User: What surface of the target does this nanobody cover? The target is a bacterial PspA/IM30 family protein, possibly just one domain of it.

Target sequence: MSDLDKMRKKVRKLQLRAAIAKMALQDLVEGLPGKWADIQEVAEKTQAVNAELDVAKRELASMKNLG

Starting nanobody: EVQLVESGGGLVQPGGSLRLSCAASGFTFSSNDIIHWVRRAPGKGEELVARIRLRDGSTYYADSVKGRFTISADISKNTAYLQMNSLRVEDTAVYYCARENLSGSRYSGVGDVDHWGQGTLVTVSS

The two are predicted to dock like this:
Amino acid sequence: MSDLDKMRKKVRKLQLRAAIAKMALQDLVEGLPGKWADIQEVAEKTQAVNAELDVAKRELASMKNLG
Amino acid sequence: EVQLVESGGGLVQPGGSLRLSCAASGFTFSSNDIIHWVRRAPGKGEELVARIRLRDGSTYYADSVKGRFTISADISKNTAYLQMNSLRVEDTAVYYCARENLSGSRYSGVGDVDHWGQGTLVTVSS
């Protein structure tokens, strides 16, 4: 598997994880105030996956432009 | 090899029905798993469609599919399903299933999403 193909797969995995994390955030909102104790964990996980996705998307774009 | 295998996609007219399957290969679904269906329409991002928590069978659906789609799972067959009724053109997408393992957590979305399929294409068109 080429380095470009590995990065494409990484971006796809992160996009899927980000979509699932978004749903967790929506579920948290629907469950407030009862789920108040979960706010920090859900927010940190959502931020982490989206930050990782952003880095991977930028790296993929850079790899495509080096040709 | 460990993966999920989606099947059941195809071409259908508006108002029609399809049943998608998501079979686990190389691993076994357990009560700590949540199975998600996610779709990606042409030119659009990923949209979570439905999920089922295997521990208690509880489900969630996106507003865009509520009342039309039904997610289910049969752990003994190592397979999850998405019954899609009253299909609309906007349901056209590649549908993926994904497994999230909670590792003892009770809250969806904070576990490890570590397996997903190649996708199955659903086309709703006259």

Model: The modelled site is helical and mixes hydrophobic side chains with charged ones. Every structure and binding effect here comes from computation, not measurement. Residues are numbered sequentially along each chain, without an antibody numbering scheme.

User: Tighter or looser binding after G109V, V110K and V113W?

Model: Looser, by prediction, so these CDR3 changes are dropped. Neither this candidate nor the starting design can be placed reliably on the target, so contacts offer no explanation.

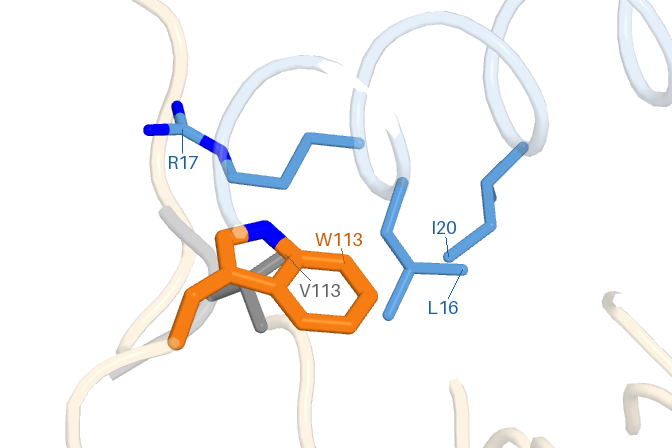
V113W near target Leu16, Arg17 and Ile20, with the old binder laid onto the new pose, the old side chain gray, the new one orange and target residues blue. Only one of the repeated predictions is pictured each time, with dashes for its possible hydrogen bonds; some don't hold up in repeat predictions, and the text doesn't count them.

User: Could R53L cost the binder some of its grip?

Model: No, the predicted grip stays about as before. With leucine replacing this CDR2 arginine, the binder's placement is still uncertain, and the starting design stays.

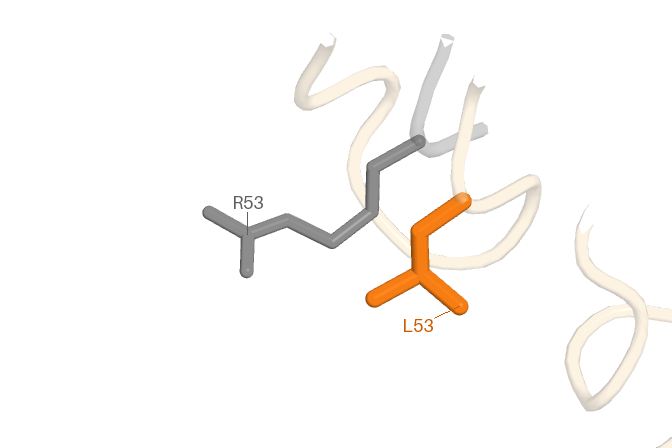
R53L, with no target residue close enough to draw.

User: Is the candidate with R53L, S58T and S103I a better binder than the best design so far?

Model: No, they are predicted to be on par. Changing CDR2 at 53 and 58 and CDR3 at 103 leaves the binding mode unresolved, and nothing is carried forward.

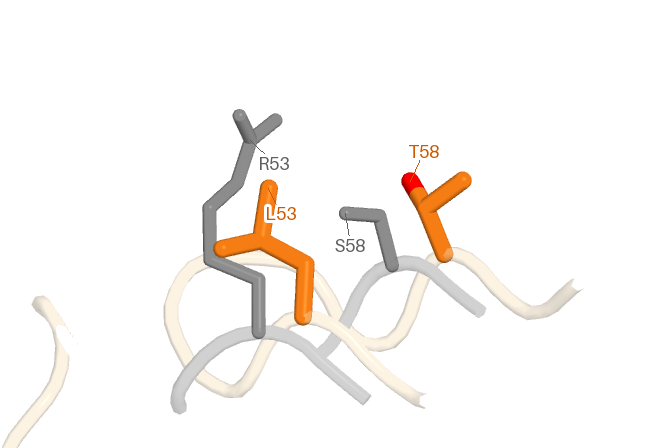
R53L and S58T, with no target residue in drawing range.

User: Should S108P be considered a downgrade?

Model: No, it is a large predicted upgrade, and it is kept. The binder now adopts a credible pose, although its Pro108 only grazes target Ala24. Proline restricts the backbone, so it may hold CDR3 in a shape that presents the neighboring side chains to the target.

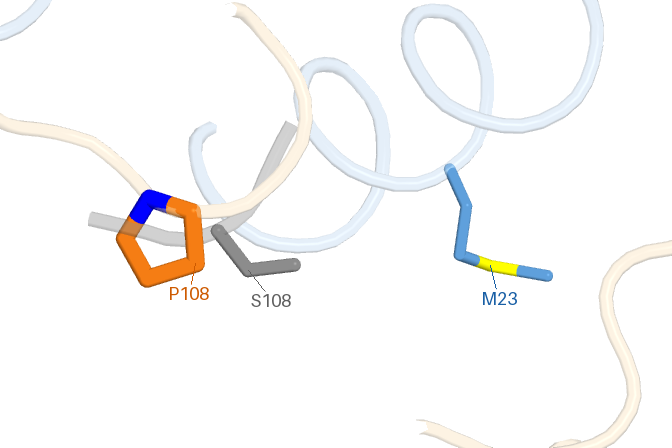
S108P, shown with target Met23.

User: Is V110E going to bind the target worse?

Model: Yes, worse in the prediction, so valine stays. In CDR3, Val110 rests against target Glu41, Val42 and Lys45. Glutamate forms a salt bridge with Lys45 but loses the other packing and puts a negative charge beside Glu41. Despite new salt bridges elsewhere, binder Tyr107 also leaves target Ala24. This spot appears to suit a nonpolar side chain despite its charged neighbors.

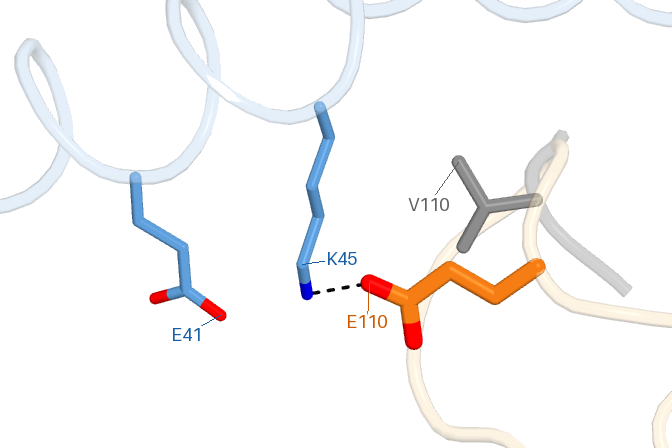
V110E beside target Glu41 and Lys45, with the old binder laid onto the new pose.

User: Tighter or looser after G104D, R106H and Y107M?

Model: Predicted looser, and none of these CDR3 changes is kept. Binder Tyr107 lies against target Ala24, Leu28, Lys35, Asp38 and Val42, and hydrogen-bonds to Asp27, Lys35 and the Leu28 backbone. Methionine touches Asp27, Leu28 and Val42 without those bonds. Binder His106 loses the arginine's backbone hydrogen bond to target Glu41, while position 104 makes no lasting contact either way. Losing tyrosine is a plausible cause, but this candidate does not isolate it.

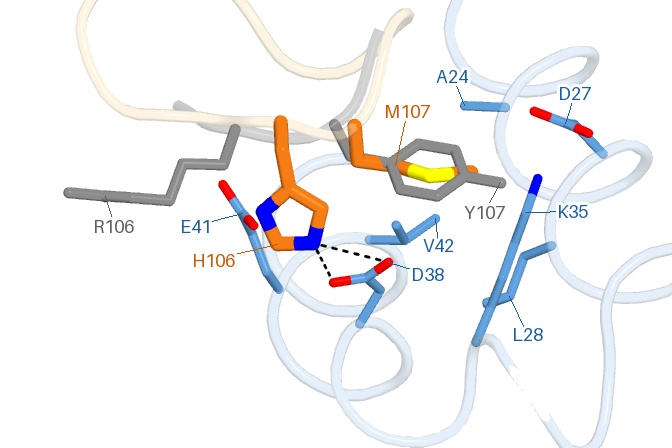
Y107M and R106H among target residues including Asp27, Leu28, Lys35, Asp38 and Glu41.

User: Could S103T, R106K and V110S weaken the grip?

Model: Yes, the computed grip loosens, so all are dropped. Binder Lys106 gains a salt bridge to target Glu41, but Ser110 retains only target Lys45 from valine's partners, and position 103 stays unengaged. The binder's Val38 and Arg40, in the framework, also part from target Ile20 and Arg12. Lost packing may outweigh the added charge pairing.

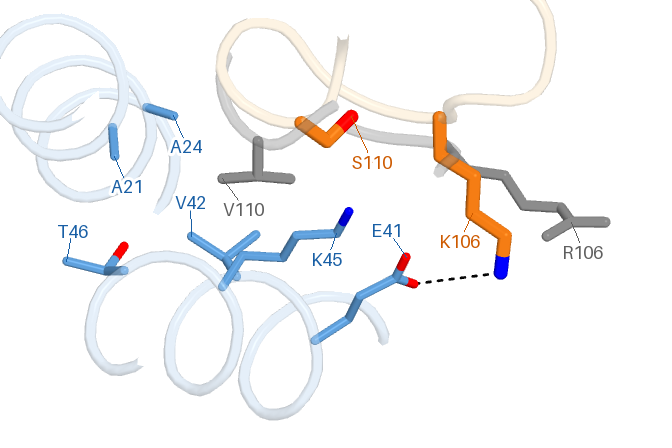
V110S and R106K near target residues including Glu41, Val42 and Lys45.

User: Does V110Y make a better binder than the best design so far?

Model: No, it is predicted to be poorer and is set aside. The tyrosine reaches target Ala21 and Ala24 and hydrogen-bonds to Thr46 and the Val42 backbone. However, the framework contacts with target Ile20 and Arg12 disappear, as does the bond from binder Tyr107 to target Asp27. The bulky ring may gain local contacts by disturbing the wider fit.

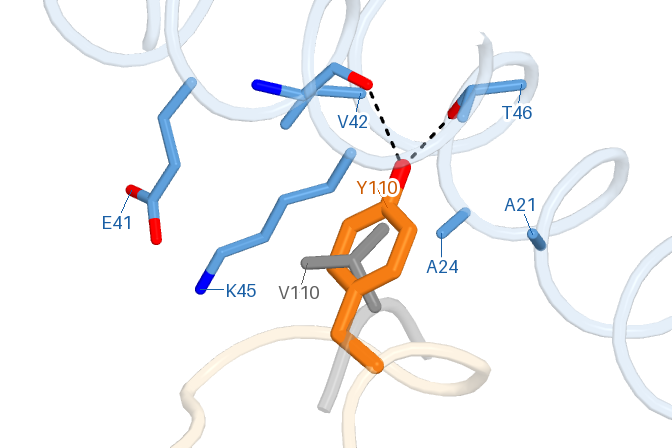
V110Y among target Ala21, Ala24, Glu41, Val42, Lys45 and Thr46.

User: With Pro108 in place, should R53L count as a downgrade?

Model: No, a predicted upgrade, and it joins S108P. Neither side chain at this CDR2 position holds a contact with the target, so the interface does not explain the gain. The same change is neutral in the starting design, which suggests its value depends on an already settled pose.

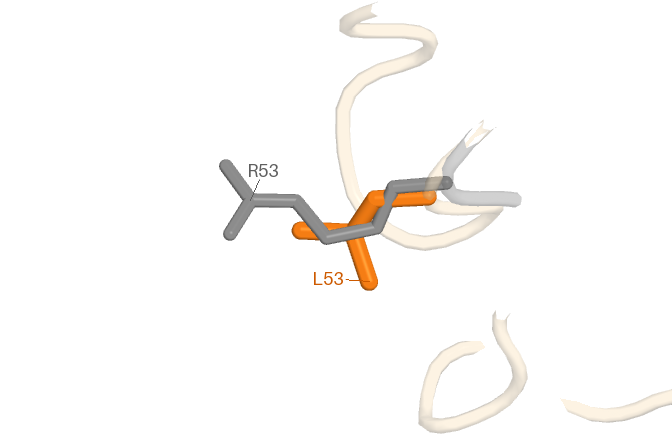
R53L, with no target residue near enough to appear.

User: Will Y107D bind worse?

Model: Yes, far worse by prediction, so tyrosine stays. The binder no longer has a dependable placement. Aspartate removes the ring that lies against target Leu28 and Val42, and its charge is probably unwelcome near target Asp27 and Asp38.

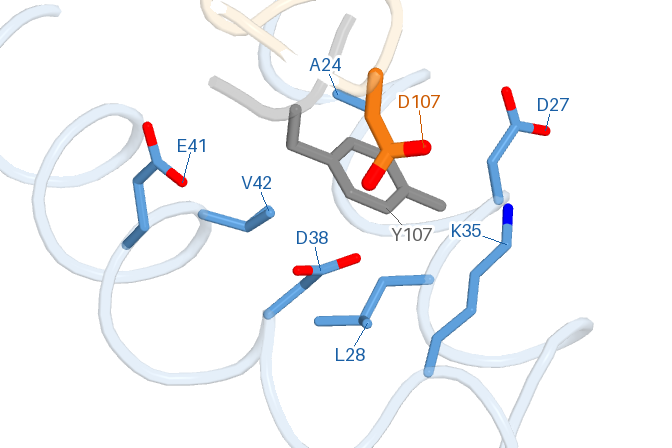
Y107D with target residues including Asp27, Leu28, Lys35, Asp38 and Val42.

User: Tighter or looser after V110A?

Model: Much looser, as modelled, and it is dropped. Alanine merely brushes target Lys45 and gives up Glu41 and Val42, while binder Tyr107 loses target Ala24 and Asp27. With smaller, larger and charged replacements all faring worse, valine's compact, branched shape seems to fit this spot particularly well.

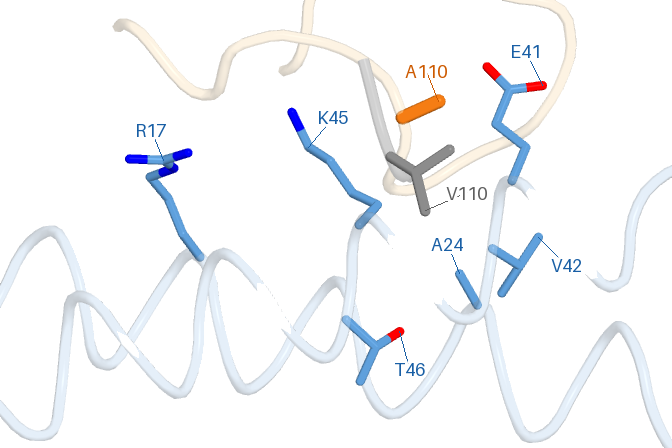
V110A with target residues including Glu41, Val42 and Lys45.

User: Could S58T, R106Y and D112P cost some grip?

Model: No, the predicted grip tightens, and all three are carried forward. Binder Arg106 only skims target Glu41, whereas Tyr106 rests on target Lys45, whose long hydrocarbon stem can support a ring. Binder positions 58 and 112 have no stable contacts before or after, though proline might stiffen CDR3. No single change can take the credit.

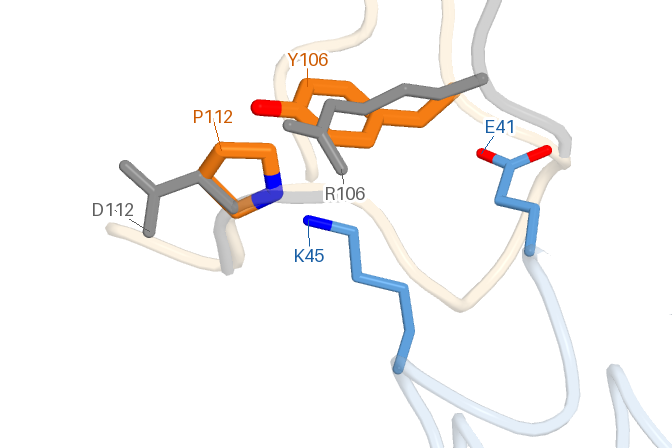
R106Y and D112P, shown with target Glu41 and Lys45.

User: Is the I34V candidate better than the best design so far?

Model: Yes, it is expected to be the better binder, and the change is kept. This CDR1 residue has no persistent target contact in either form. The smaller side chain might adjust the nanobody's own packing, but that is conjecture.

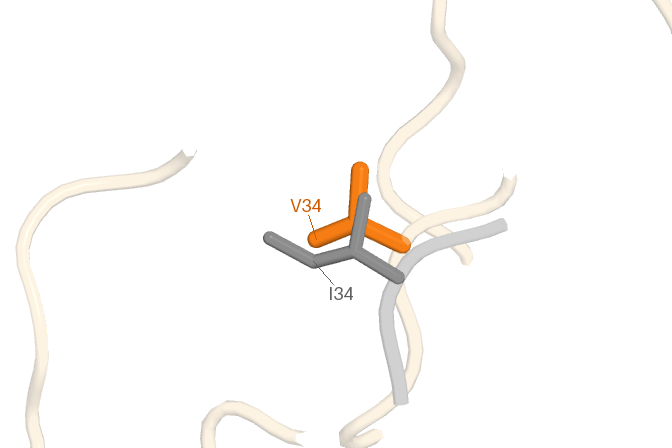
I34V, with no target residue close enough to show.

User: Is Y107R a downgrade?

Model: Yes, a large predicted downgrade, so it is discarded. Arginine touches target Val42 and forms a salt bridge with Asp38, but it loses tyrosine's hydrogen bonds and sits near the similarly charged Lys35. Framework contacts with target Arg12, Leu16 and Ile20 are lost too. A charge pair apparently cannot replace what the ring and hydroxyl provide.

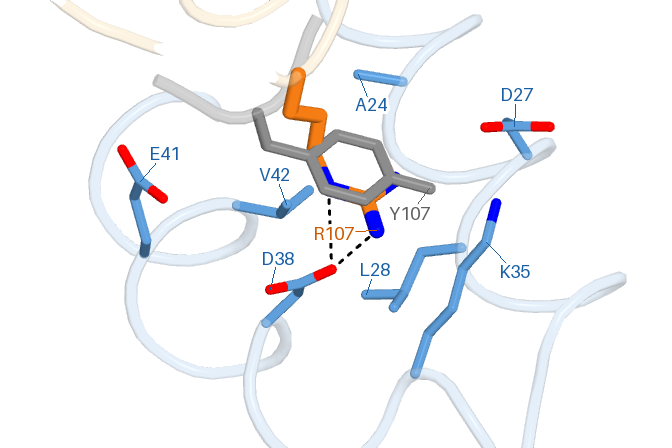
Y107R among target residues including Asp27, Lys35, Asp38 and Val42.

User: Is the candidate with R51K, S105Y and Y107A going to bind worse?

Model: Yes, it is computed to bind far worse, and none is kept. In CDR2, Lys51 stays on target Met23 and adds a salt bridge to Asp27, while CDR3 position 105 only grazes target Glu41 either way. Binder Ala107 retains just the packing on target Asp38 and a backbone bond to Glu41. The binder's Gly109, Gly111 and Val113 also lose target Arg17. Removing tyrosine is the likeliest cause, given the other candidates, though it is not isolated here.

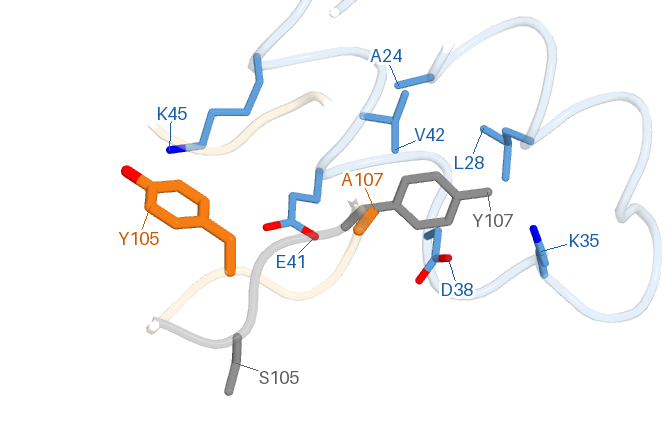
Y107A and S105Y near target residues including Leu28, Asp38, Glu41 and Val42.

User: Tighter or looser after T58S, S103I and Y106R?

Model: Looser in the prediction, so the best design so far stands. Binder Arg106 leans on target Glu41 but brings positive charge close to target Lys45, where tyrosine packs. Binder positions 58 and 103 remain without steady contacts. Elsewhere, target Glu30 gains a hydrogen bond from binder Tyr60 but has binder Asp63 nearby. Charge repulsion may contribute, though the changes cannot be separated.

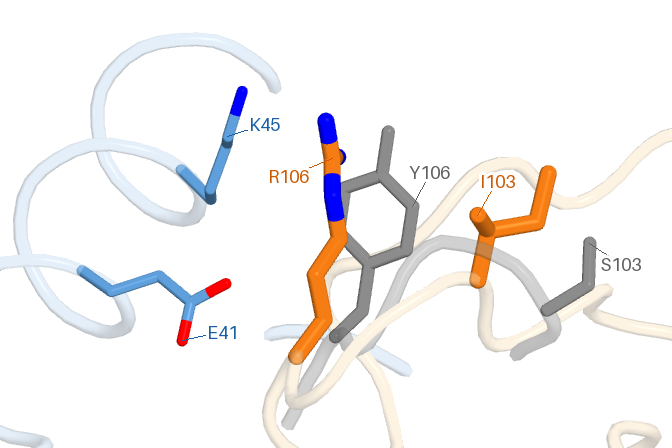
Y106R and S103I, shown with target Glu41 and Lys45.

User: Which design is best overall?

Model: The one carrying I34V, R53L, S58T, R106Y, S108P and D112P. It is predicted to bind far better than the start, with a confidently modelled interface.

Final sequence: EVQLVESGGGLVQPGGSLRLSCAASGFTFSSNDVIHWVRRAPGKGEELVARILLRDGTTYYADSVKGRFTISADISKNTAYLQMNSLRVEDTAVYYCARENLSGSYYPGVGPVDHWGQGTLVTVSS

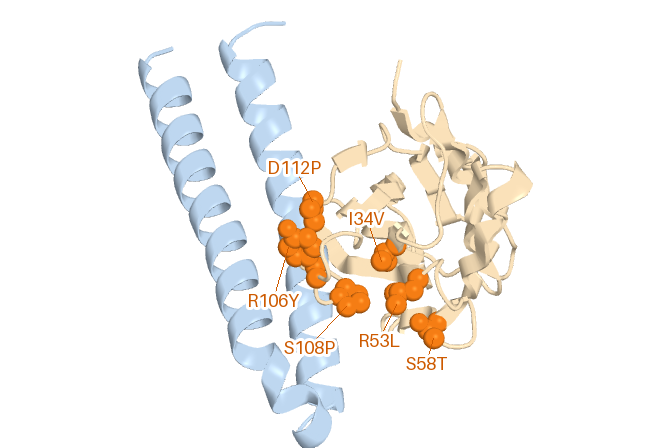
The whole final complex, with the target pale blue, the binder pale orange and side chains that differ from the start as orange spheres.

User: What does this target want from a binder?

Model: The predictions favor a CDR3 built around Tyr107, whose ring packs against target Ala24, Leu28 and Val42 while the residue hydrogen-bonds to Asp27 and Lys35. They also favor a compact, branched hydrophobe at binder position 110, where valine meets target Glu41, Val42 and Lys45. Proline at 108 helps greatly, probably through loop shape. Binder Leu53 and Val34 help without steady contact, and Tyr106 is favored as a set with Thr58 and Pro112.

The rest of the modelled interface is less explored. The backbones of binder Gly109 and Gly111 hydrogen-bond to target Arg17. Binder His36, Val38, Tyr96, Val113 and Trp116 cover the hydrophobic patch at target Leu16 and Ile20, while binder Leu48, Arg51 and Tyr60 meet target Met23.

The predictions argue against replacing Tyr107, against shrinking, enlarging or charging Val110, and against accepting a new salt bridge or hydrogen bond at the expense of packing across the site.